# Problem Set: A Nanobody Against a Carbohydrate-Binding Protein

The target is a carbohydrate-binding protein from a Bacillota bacterium.

Target sequence: MQDVFVDGRIAVKPMPVYQGRRATVKYKGLLAQSGAQKVYMHVGYGQDWKNSTDIPMSYVGGQCWQTDVTIDGTDRLNFCFRDNGGNWDNNWGMNWAVEIL

Starting nanobody, with residues numbered straight along the chain: QVQLQESGGGLVQAGGSLRLSCAASGRISSILYMGWFRQAPGKEREFVAAVRWSSGRTYYADSVKGRFTISRDNAKNTVFLQMNSLKPEDTAVYYCAGEKKLTYVSGRSDSAYWGKGTQVTVSS

Co-folded model of the target and the binder:
């Protein structure tokens, strides 16, 4: 099964995501390419990033990190990434978002 | 402060090529990555390509892999985007961006420098 990486950095499966369901997120962005030892997915819902949390990701080889996310909100899932040294990848300030159905 | 100046946009027929340039000036030692984004009317700005300034490592969106090449000229502080095999769906305003090292971000930081963009139009 092939992962579909949007812009080569992020894969979300399924797409779109559904409230109450799980989605798998893979990350191959700048933190992964820079050799981060731990990566966390920072998530929040809607324009205000409601119920924000950090989800530890698992290294799955090939400079790729992965986690499952339970979709506990509505509107949009917003996210970016950080390591354990205070470095962030927030997509040049734009972050990432997927629609929740 | 860092200033970014794009050039090289224009009108080109499908299948053609175009080369964009982005010259960086100012306090450029703080920049970790230089890259290109594009935005078509009514669409969100999307990642195209980036290069890590210190190492030359490159990154590409899947939609442009094999067709576009990002490169740099360290002596002139300039980044290039060579665009080959252009398609009408490549039509967009192309923005140069500089990402600086971030030691703290809340997920909403505007931490990048952006150029004003250059139009690329690919006719069928």
């Amino acid at each position: 099964m092939q992962d579909v990486f949007v812009d080569g950095r992020i894969a979300v499966k399924p797409m779109p995501v559904y409230q109450g369901r799980r989605a798998t997120v893979k990350y191959k962005g700048l933190l992964a390419q820079s050799g981060a030892q731990k990566v966390y997915m920072h998530v929040g819902y809607g324009q205000d990033w409601k119920n924000s949390t950090d989800i530890p990701m698992s290294y799955v080889g090939g400079q790729c990190w992965q986690t499952d996310v339970t979709i506990d909100g509505t509107d949009r899932l917003n996210f970016c990434f950080r390591d354990n040294g205070g470095n962030w990848d927030n997509n040049w300030g734009m972050n990432w978002a997927v629609e929740i159905l | 402060q860092v200033q970014l100046q794009e050039s090289g946009g224009g009108l080109v027929q499908a299948g053609g090529s175009l080369r964009l340039s982005c010259a960086a000036s100012g306090r450029i030692s703080s920049i970790l990555y230089m890259g290109w984004f594009r935005q078509a009317p009514g669409k969100e700005r999307e990642f195209v390509a980036a290069v890590r300034w210190s190492s030359g490592r490159t990154y590409y969106a899947d939609s442009v892999k094999g067709r576009f090449t990002i490169s740099r000229d360290n002596a002139k502080n300039t980044v290039f985007l060579q665009m080959n095999s252009l398609k009408p769906e490549d039509t967009a305003v192309y923005y140069c961006a500089g990402e600086k090292k971030l030691t703290y971000v809340s997920g909403r930081s505007d931490s990048a420098y952006w150029g004003k963009g250059t139009q690329v139009t690919v006719s069928s």

Every structure and every binding outcome below is computed; none has been measured.

## CDR3 against W92 and H42

Problem 1. The starting design is the current lead. In its CDR3, take the change E99->W. Real talk: is it bad news for binding?

Solution. Yes, binding is predicted to suffer, and the lead stays. In the lead, the binder's E99 packs on the target's W92. With W99, the model finds no dependable placement, so no new contacts can be read. A plausible reason is size: tryptophan is much bulkier than glutamate.

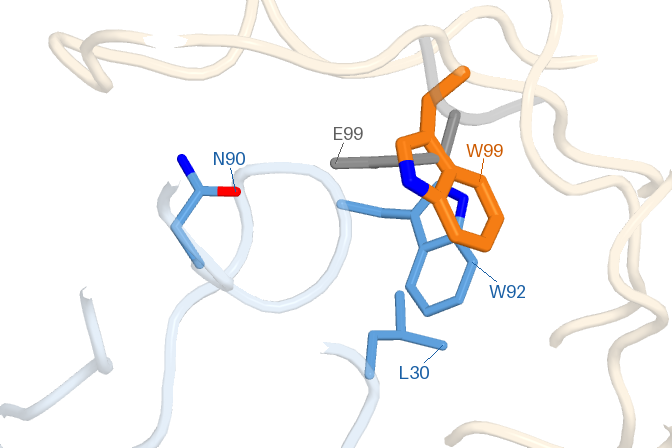
E99->W, with the variant laid onto the earlier design's pose: old side chain gray, new one orange, and target residues L30, N90 and W92 blue. The close-ups each come from a single predicted structure, whose polar contacts are dashed; the text goes by what most predictions agree on, which may be fewer bonds.

Problem 2. Also in CDR3, consider S106->Q. Up, down, or flat: binding after this change?

Solution. Flat, by prediction, so the lead is kept. The binder's S106 only grazes the target's H42. Q106 is longer and polar; it hydrogen-bonds to H42 and packs on H42 and W49. The contacts don't explain why this visible gain brings no predicted benefit.

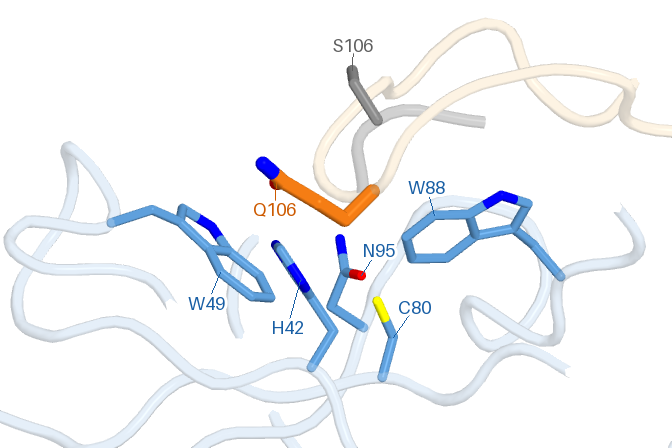
S106->Q, with target residues H42, W49, C80, W88 and N95.

Problem 3. At the start of CDR3, make the change A97->F. Would it be considered an affinity-maturing change?

Solution. No, it is predicted to erode affinity, and the lead is unchanged. The binder's small A97 lies lightly against the target's W92. F97 leaves the complex without a reliable modelled position. Phenylalanine may simply be too large for this spot.

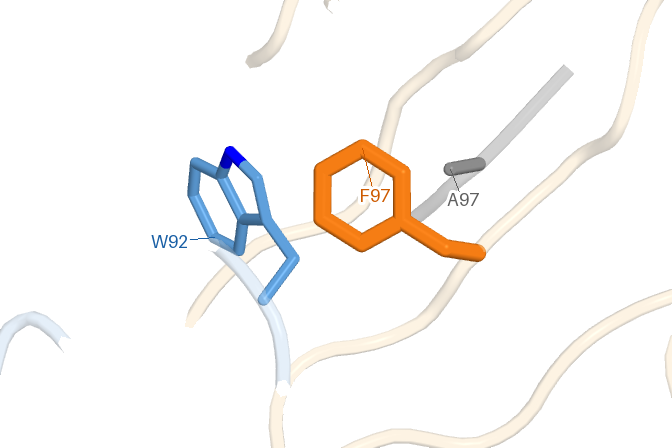
A97->F, with target residue W92.

Problem 4. Two CDR3 changes arrive together: E99->K and Y104->P. Statement: the pair would impair recognition of the target. True?

Solution. Not true; recognition is predicted to improve, and this design becomes the current lead. The binder's K99 still packs on the target's W92, and its side chain now hydrogen-bonds to the backbone of W88. P104, like Y104, makes only slight contact with W88. The binder's F47 gives up its packing on W92. Lysine's long, polar-tipped side chain may suit this site, but the pair doesn't separate its effect from that of P104.

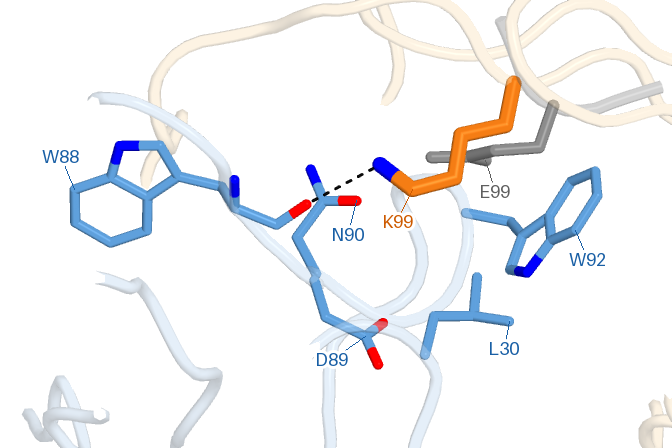
E99->K, with target residues L30, W88, D89, N90 and W92.

## CDR1, CDR2 and the start of CDR3, around L30 and W92

Problem 5. Trim two side chains: Y59->S in CDR2 and V105->S in CDR3. Is it true that this would leave binding to the target unaffected?

Solution. Yes, essentially unaffected, by prediction; the lead stands. The binder's Y59 packs on the target's L30 and Q33, while S59 has no lasting contact. Position 105 has none before or after. The packing by Y59 therefore seems to contribute little, though two changes made together could also offset each other.

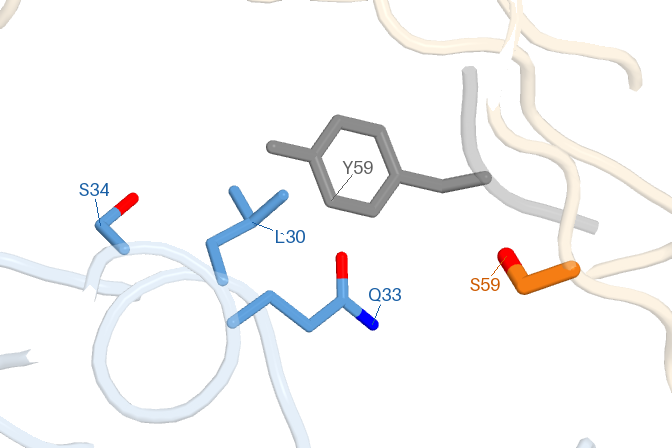
Y59->S, with target residues L30, Q33 and S34.

Problem 6. In CDR1, take the change Y33->K. Real talk: is it bad news for binding?

Solution. Yes, very bad news: binding is predicted to fall far, and the lead stays. The binder's Y33 packs on the target's L30 and W92 and hydrogen-bonds to S34. With K33, no trustworthy arrangement emerges. Lysine is charged and lacks an aromatic ring, which probably makes it a poor partner for this largely nonpolar patch.

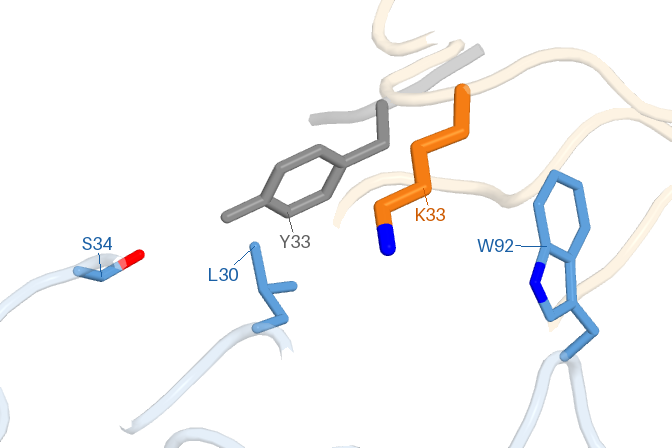
Y33->K, with target residues L30, S34 and W92.

Problem 7. Put in two tryptophans: A50->W in CDR2 and G98->W in CDR3. Up, down, or flat: binding after this pair?

Solution. Down, and by a large predicted margin; the lead is retained. The binder's A50 packs on the target's W92, and G98 just brushes it. Both are tiny residues, and with tryptophan at each the modelled complex has no settled position. Crowding is the likely reason, though the pair can't show which tryptophan matters more.

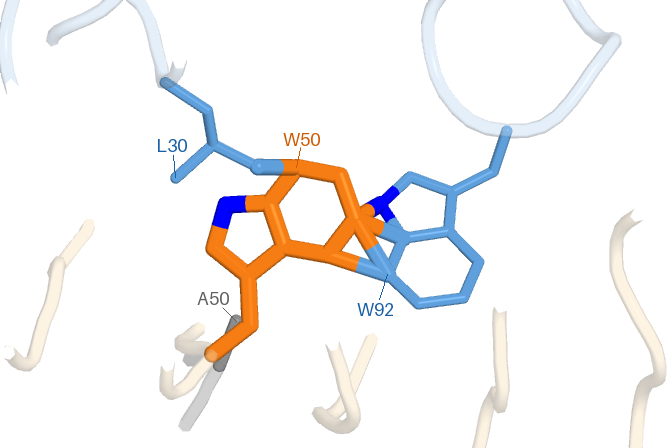
A50->W, with target residues L30 and W92.

Problem 8. Two tyrosines enter CDR3: A97->Y and L102->Y. Would this be considered an affinity-maturing change?

Solution. No, it is predicted to erode affinity severely, so the lead holds. The binder's A97 packs on the target's W92, while L102 lightly touches G86, W88 and N90. Neither tyrosine can be placed with any assurance. Added bulk at 97 is a reasonable suspect, since A97->F alone also lowers predicted binding, but L102->Y may share the blame.

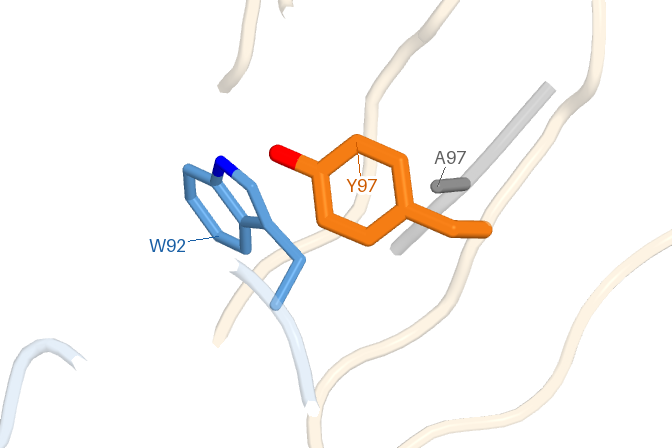
A97->Y, with target residue W92.

Problem 9. Combine Y59->L in CDR2 with K100->R in CDR3. Statement: this would impair recognition of the target. True?

Solution. Not true; recognition is predicted to improve, and this design is the new current lead. The binder's Y59 packs on the target's L30 and Q33; L59 packs on R9, G29 and Q33. Position 100 has no stable target contact either way. The nonpolar leucine is thus the likelier source of the gain, although K100->R is never tested alone.

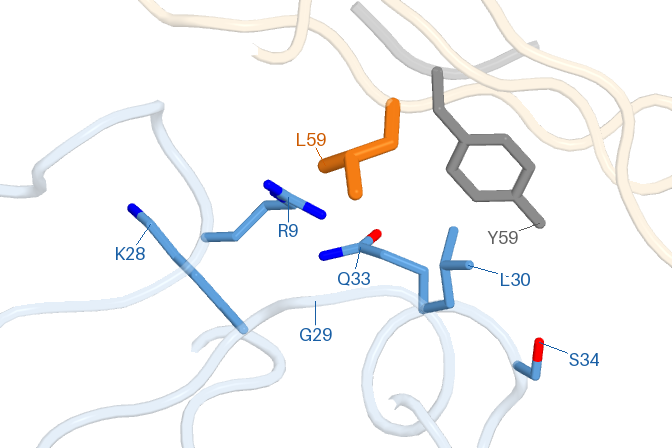
Y59->L, with target residues R9, K28, G29, L30, Q33 and S34.

## CDR3 along the N90 loop

Problem 10. Within CDR3, change G98->R and R108->N. Is it true that this would leave binding to the target unaffected?

Solution. No, binding is predicted to drop a long way, and the lead is kept. The binder's R108 hydrogen-bonds to the target's H42, packs on H42 and W49, and makes backbone hydrogen bonds to N90 and N95. N108 merely skims N90 and G93. The backbone hydrogen bonds from G107 and D110 to N90 vanish too. Asparagine is shorter and uncharged, so it may not replace arginine's reach; R98, which only grazes W92, could also contribute.

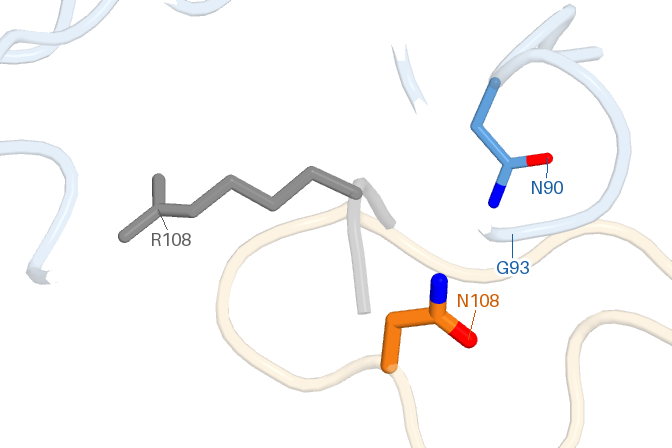
R108->N, with the old binder laid onto the new pose and target residues N90 and G93.

Problem 11. Nearby, change G107->S and D110->N. Real talk: is this bad news for binding?

Solution. Yes, binding is predicted to suffer; the lead stays. The binder's S107 keeps its backbone hydrogen bond to the target's N90 and adds packing on W88. Yet N110 loses the backbone hydrogen bond that D110 makes to N90, and so does the unchanged R108. Those losses may outweigh the added packing, but the pair leaves open which change causes them.

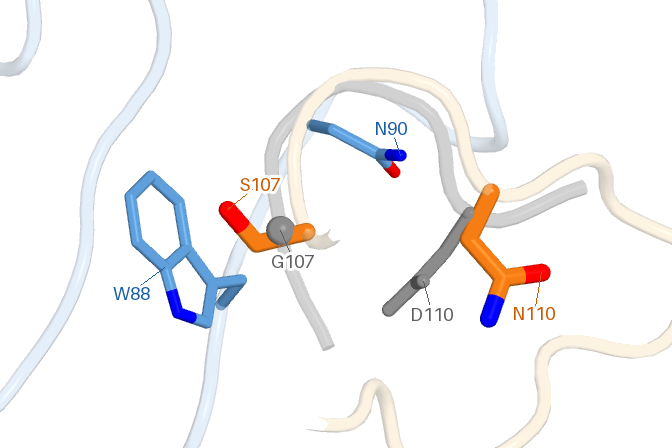
G107->S and D110->N, with target residues W88 and N90.

## CDR1, CDR2 and CDR3 from L30 to N87

Problem 12. Return to CDR1 for a single change, Y33->F. Up, down, or flat: binding afterward?

Solution. Up, by prediction, and this design takes over as the current lead. The binder's Y33 hydrogen-bonds to the target's S34 and to the backbone of L30, while packing on L30 and W92. F33 gives up both hydrogen bonds but packs on L30, L31, D89 and W92. Elsewhere, the binder's L32 now packs on N87, and K101 hydrogen-bonds to it. A nonpolar aromatic ring appears to suit this patch, even without tyrosine's hydroxyl.

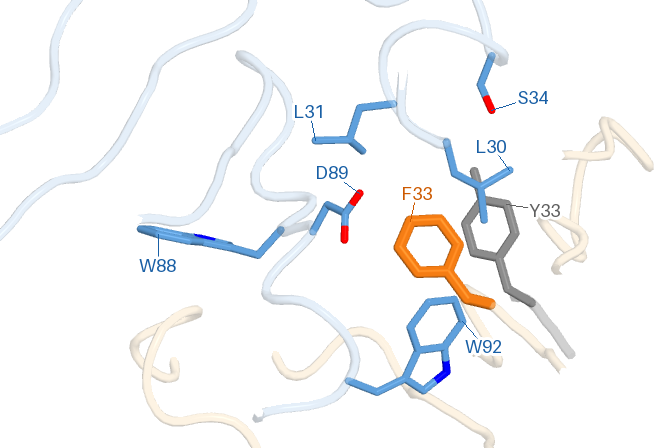
Y33->F, with target residues L30, L31, S34, W88, D89 and W92.

Problem 13. Change L59->Y in CDR2 and R108->K in CDR3. Would this be considered an affinity-maturing change?

Solution. No, it is predicted to erode affinity heavily, and the lead remains. The binder's L59 packs on the target's R9, G29, L30 and Q33; Y59 keeps only L30 and Q33. R108 loses its hydrogen bonds to H42 and N95 and its packing on H42 and W49, leaving K108 with faint contacts to N90 and N95. Lysine keeps the positive charge, so charge alone seems insufficient here. The pair doesn't divide the blame.

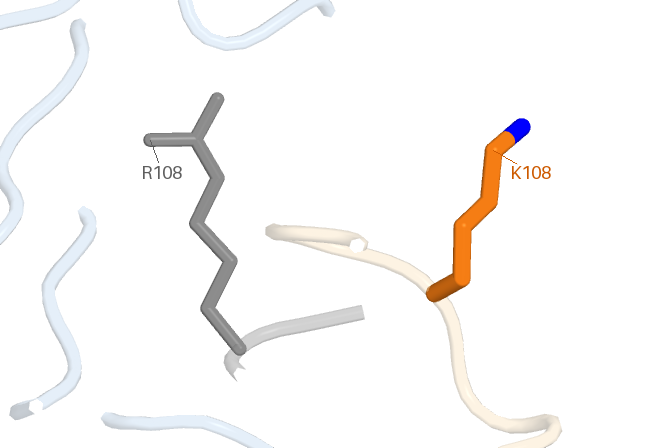
R108->K, with the old binder laid onto the new pose and no target residue close enough to be drawn.

Problem 14. Two more CDR3 changes: K101->R and T103->N. Statement: this would impair recognition of the target. True?

Solution. True, recognition is predicted to be impaired, so the lead is unchanged. The binder's R101 keeps K101's hydrogen bonds to the target's N87 and to the backbone of G85, but loses its packing on N87. L32 loses packing on N87 as well, and F33 on D89. Position 103 has no firm contact in either design. Arginine's larger head group may fit less well, though N103 isn't ruled out.

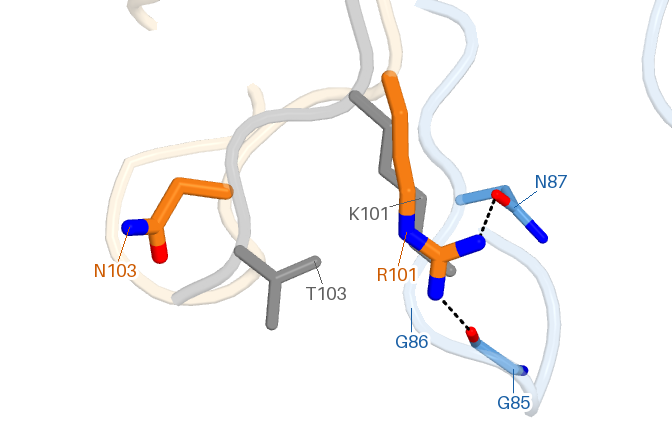
K101->R and T103->N, with target residues G85, G86 and N87.

Problem 15. Keep K101, and change T103->N and R108->K. Is it true that this would leave binding to the target unaffected?

Solution. No, binding is predicted to drop, and the lead stays. The binder's R108 again loses its contacts with the target's H42, W49 and N95, and K108 has no lasting contact at all. K101 also lets go of N87. N103 only touches W88 lightly. The lost R108 contacts are the likeliest reason, but the changes come as a pair.

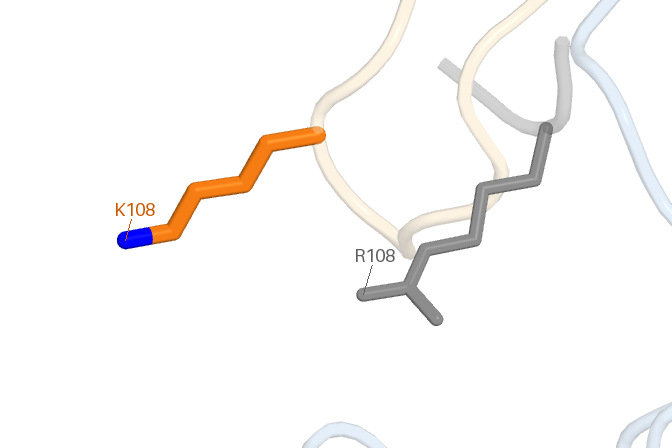
R108->K, with the old binder laid onto the new pose and no target residue close enough to be drawn.

Problem 16. Pair K101->R with L102->W, both in CDR3. Real talk: is this bad news for binding?

Solution. Yes, binding is predicted to suffer; the lead is retained. The binder's W102 gains packing on the target's G86 and N87, but R101 loses every steady contact that K101 has there. The new bulk may displace the neighboring side chain, though neither change is isolated.

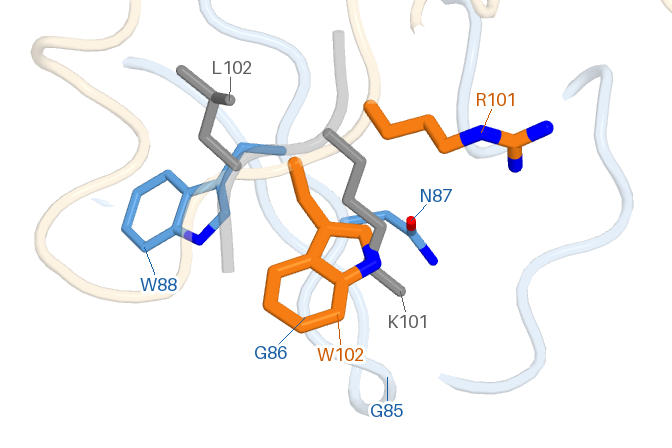
L102->W and K101->R, with target residues G85, G86, N87 and W88.

Problem 17. In CDR2, change R57->G and L59->V. Up, down, or flat: binding after this pair?

Solution. Up, by prediction, and this design becomes the current lead. The binder's V59 packs on the same target residues as L59: R9, G29, L30 and Q33. R57 has only glancing contacts, and so does G57. The contacts therefore don't explain the gain, nor do they say which change brings it.

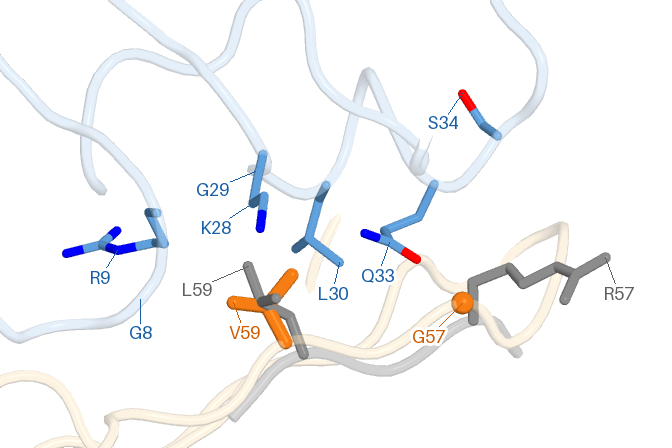
L59->V and R57->G, with target residues G8, R9, K28, G29, L30, Q33 and S34.

## The complete interface

The last lead is the best design overall, predicted to bind far better than the start. It carries Y33->F, R57->G, Y59->V, E99->K, K100->R and Y104->P.

Final sequence: QVQLQESGGGLVQAGGSLRLSCAASGRISSILFMGWFRQAPGKEREFVAAVRWSSGGTVYADSVKGRFTISRDNAKNTVFLQMNSLKPEDTAVYYCAGKRKLTPVSGRSDSAYWGKGTQVTVSS

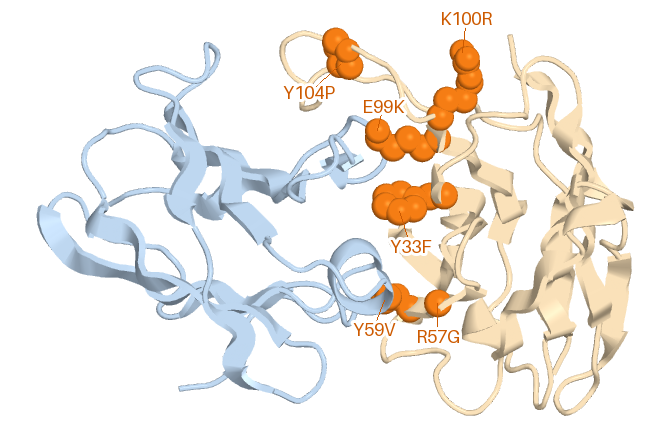
The whole final complex, with the target pale blue, the binder pale orange, and side chains that differ from the start shown as orange spheres.

## What this target wants from a binder

The predictions favor a nonpolar aromatic at binder position 33, facing the target's L30 and W92. This is the clearest lesson, because F33 improves on tyrosine by itself and K33 alone does great harm.

Close to W92, they favor small residues. Large aromatics at 97 fare badly, once alone, and bulky changes at 50 and 98 appear only in losing pairs. At 99, lysine accompanies a gain and reaches the backbone of W88, whereas tryptophan alone loses.

At 59, compact nonpolar side chains look best: leucine and valine each arrive in winning pairs, and the return to tyrosine in a losing one. Arginine at 108, contacting H42 and W49, seems worth keeping, since asparagine and lysine appear only in losing pairs. So does lysine at 101, beside N87. G107 and D110 are also best left alone, as their backbones hydrogen-bond to N90.

Finally, added contacts are no guarantee: Q106 gains several, with no predicted improvement.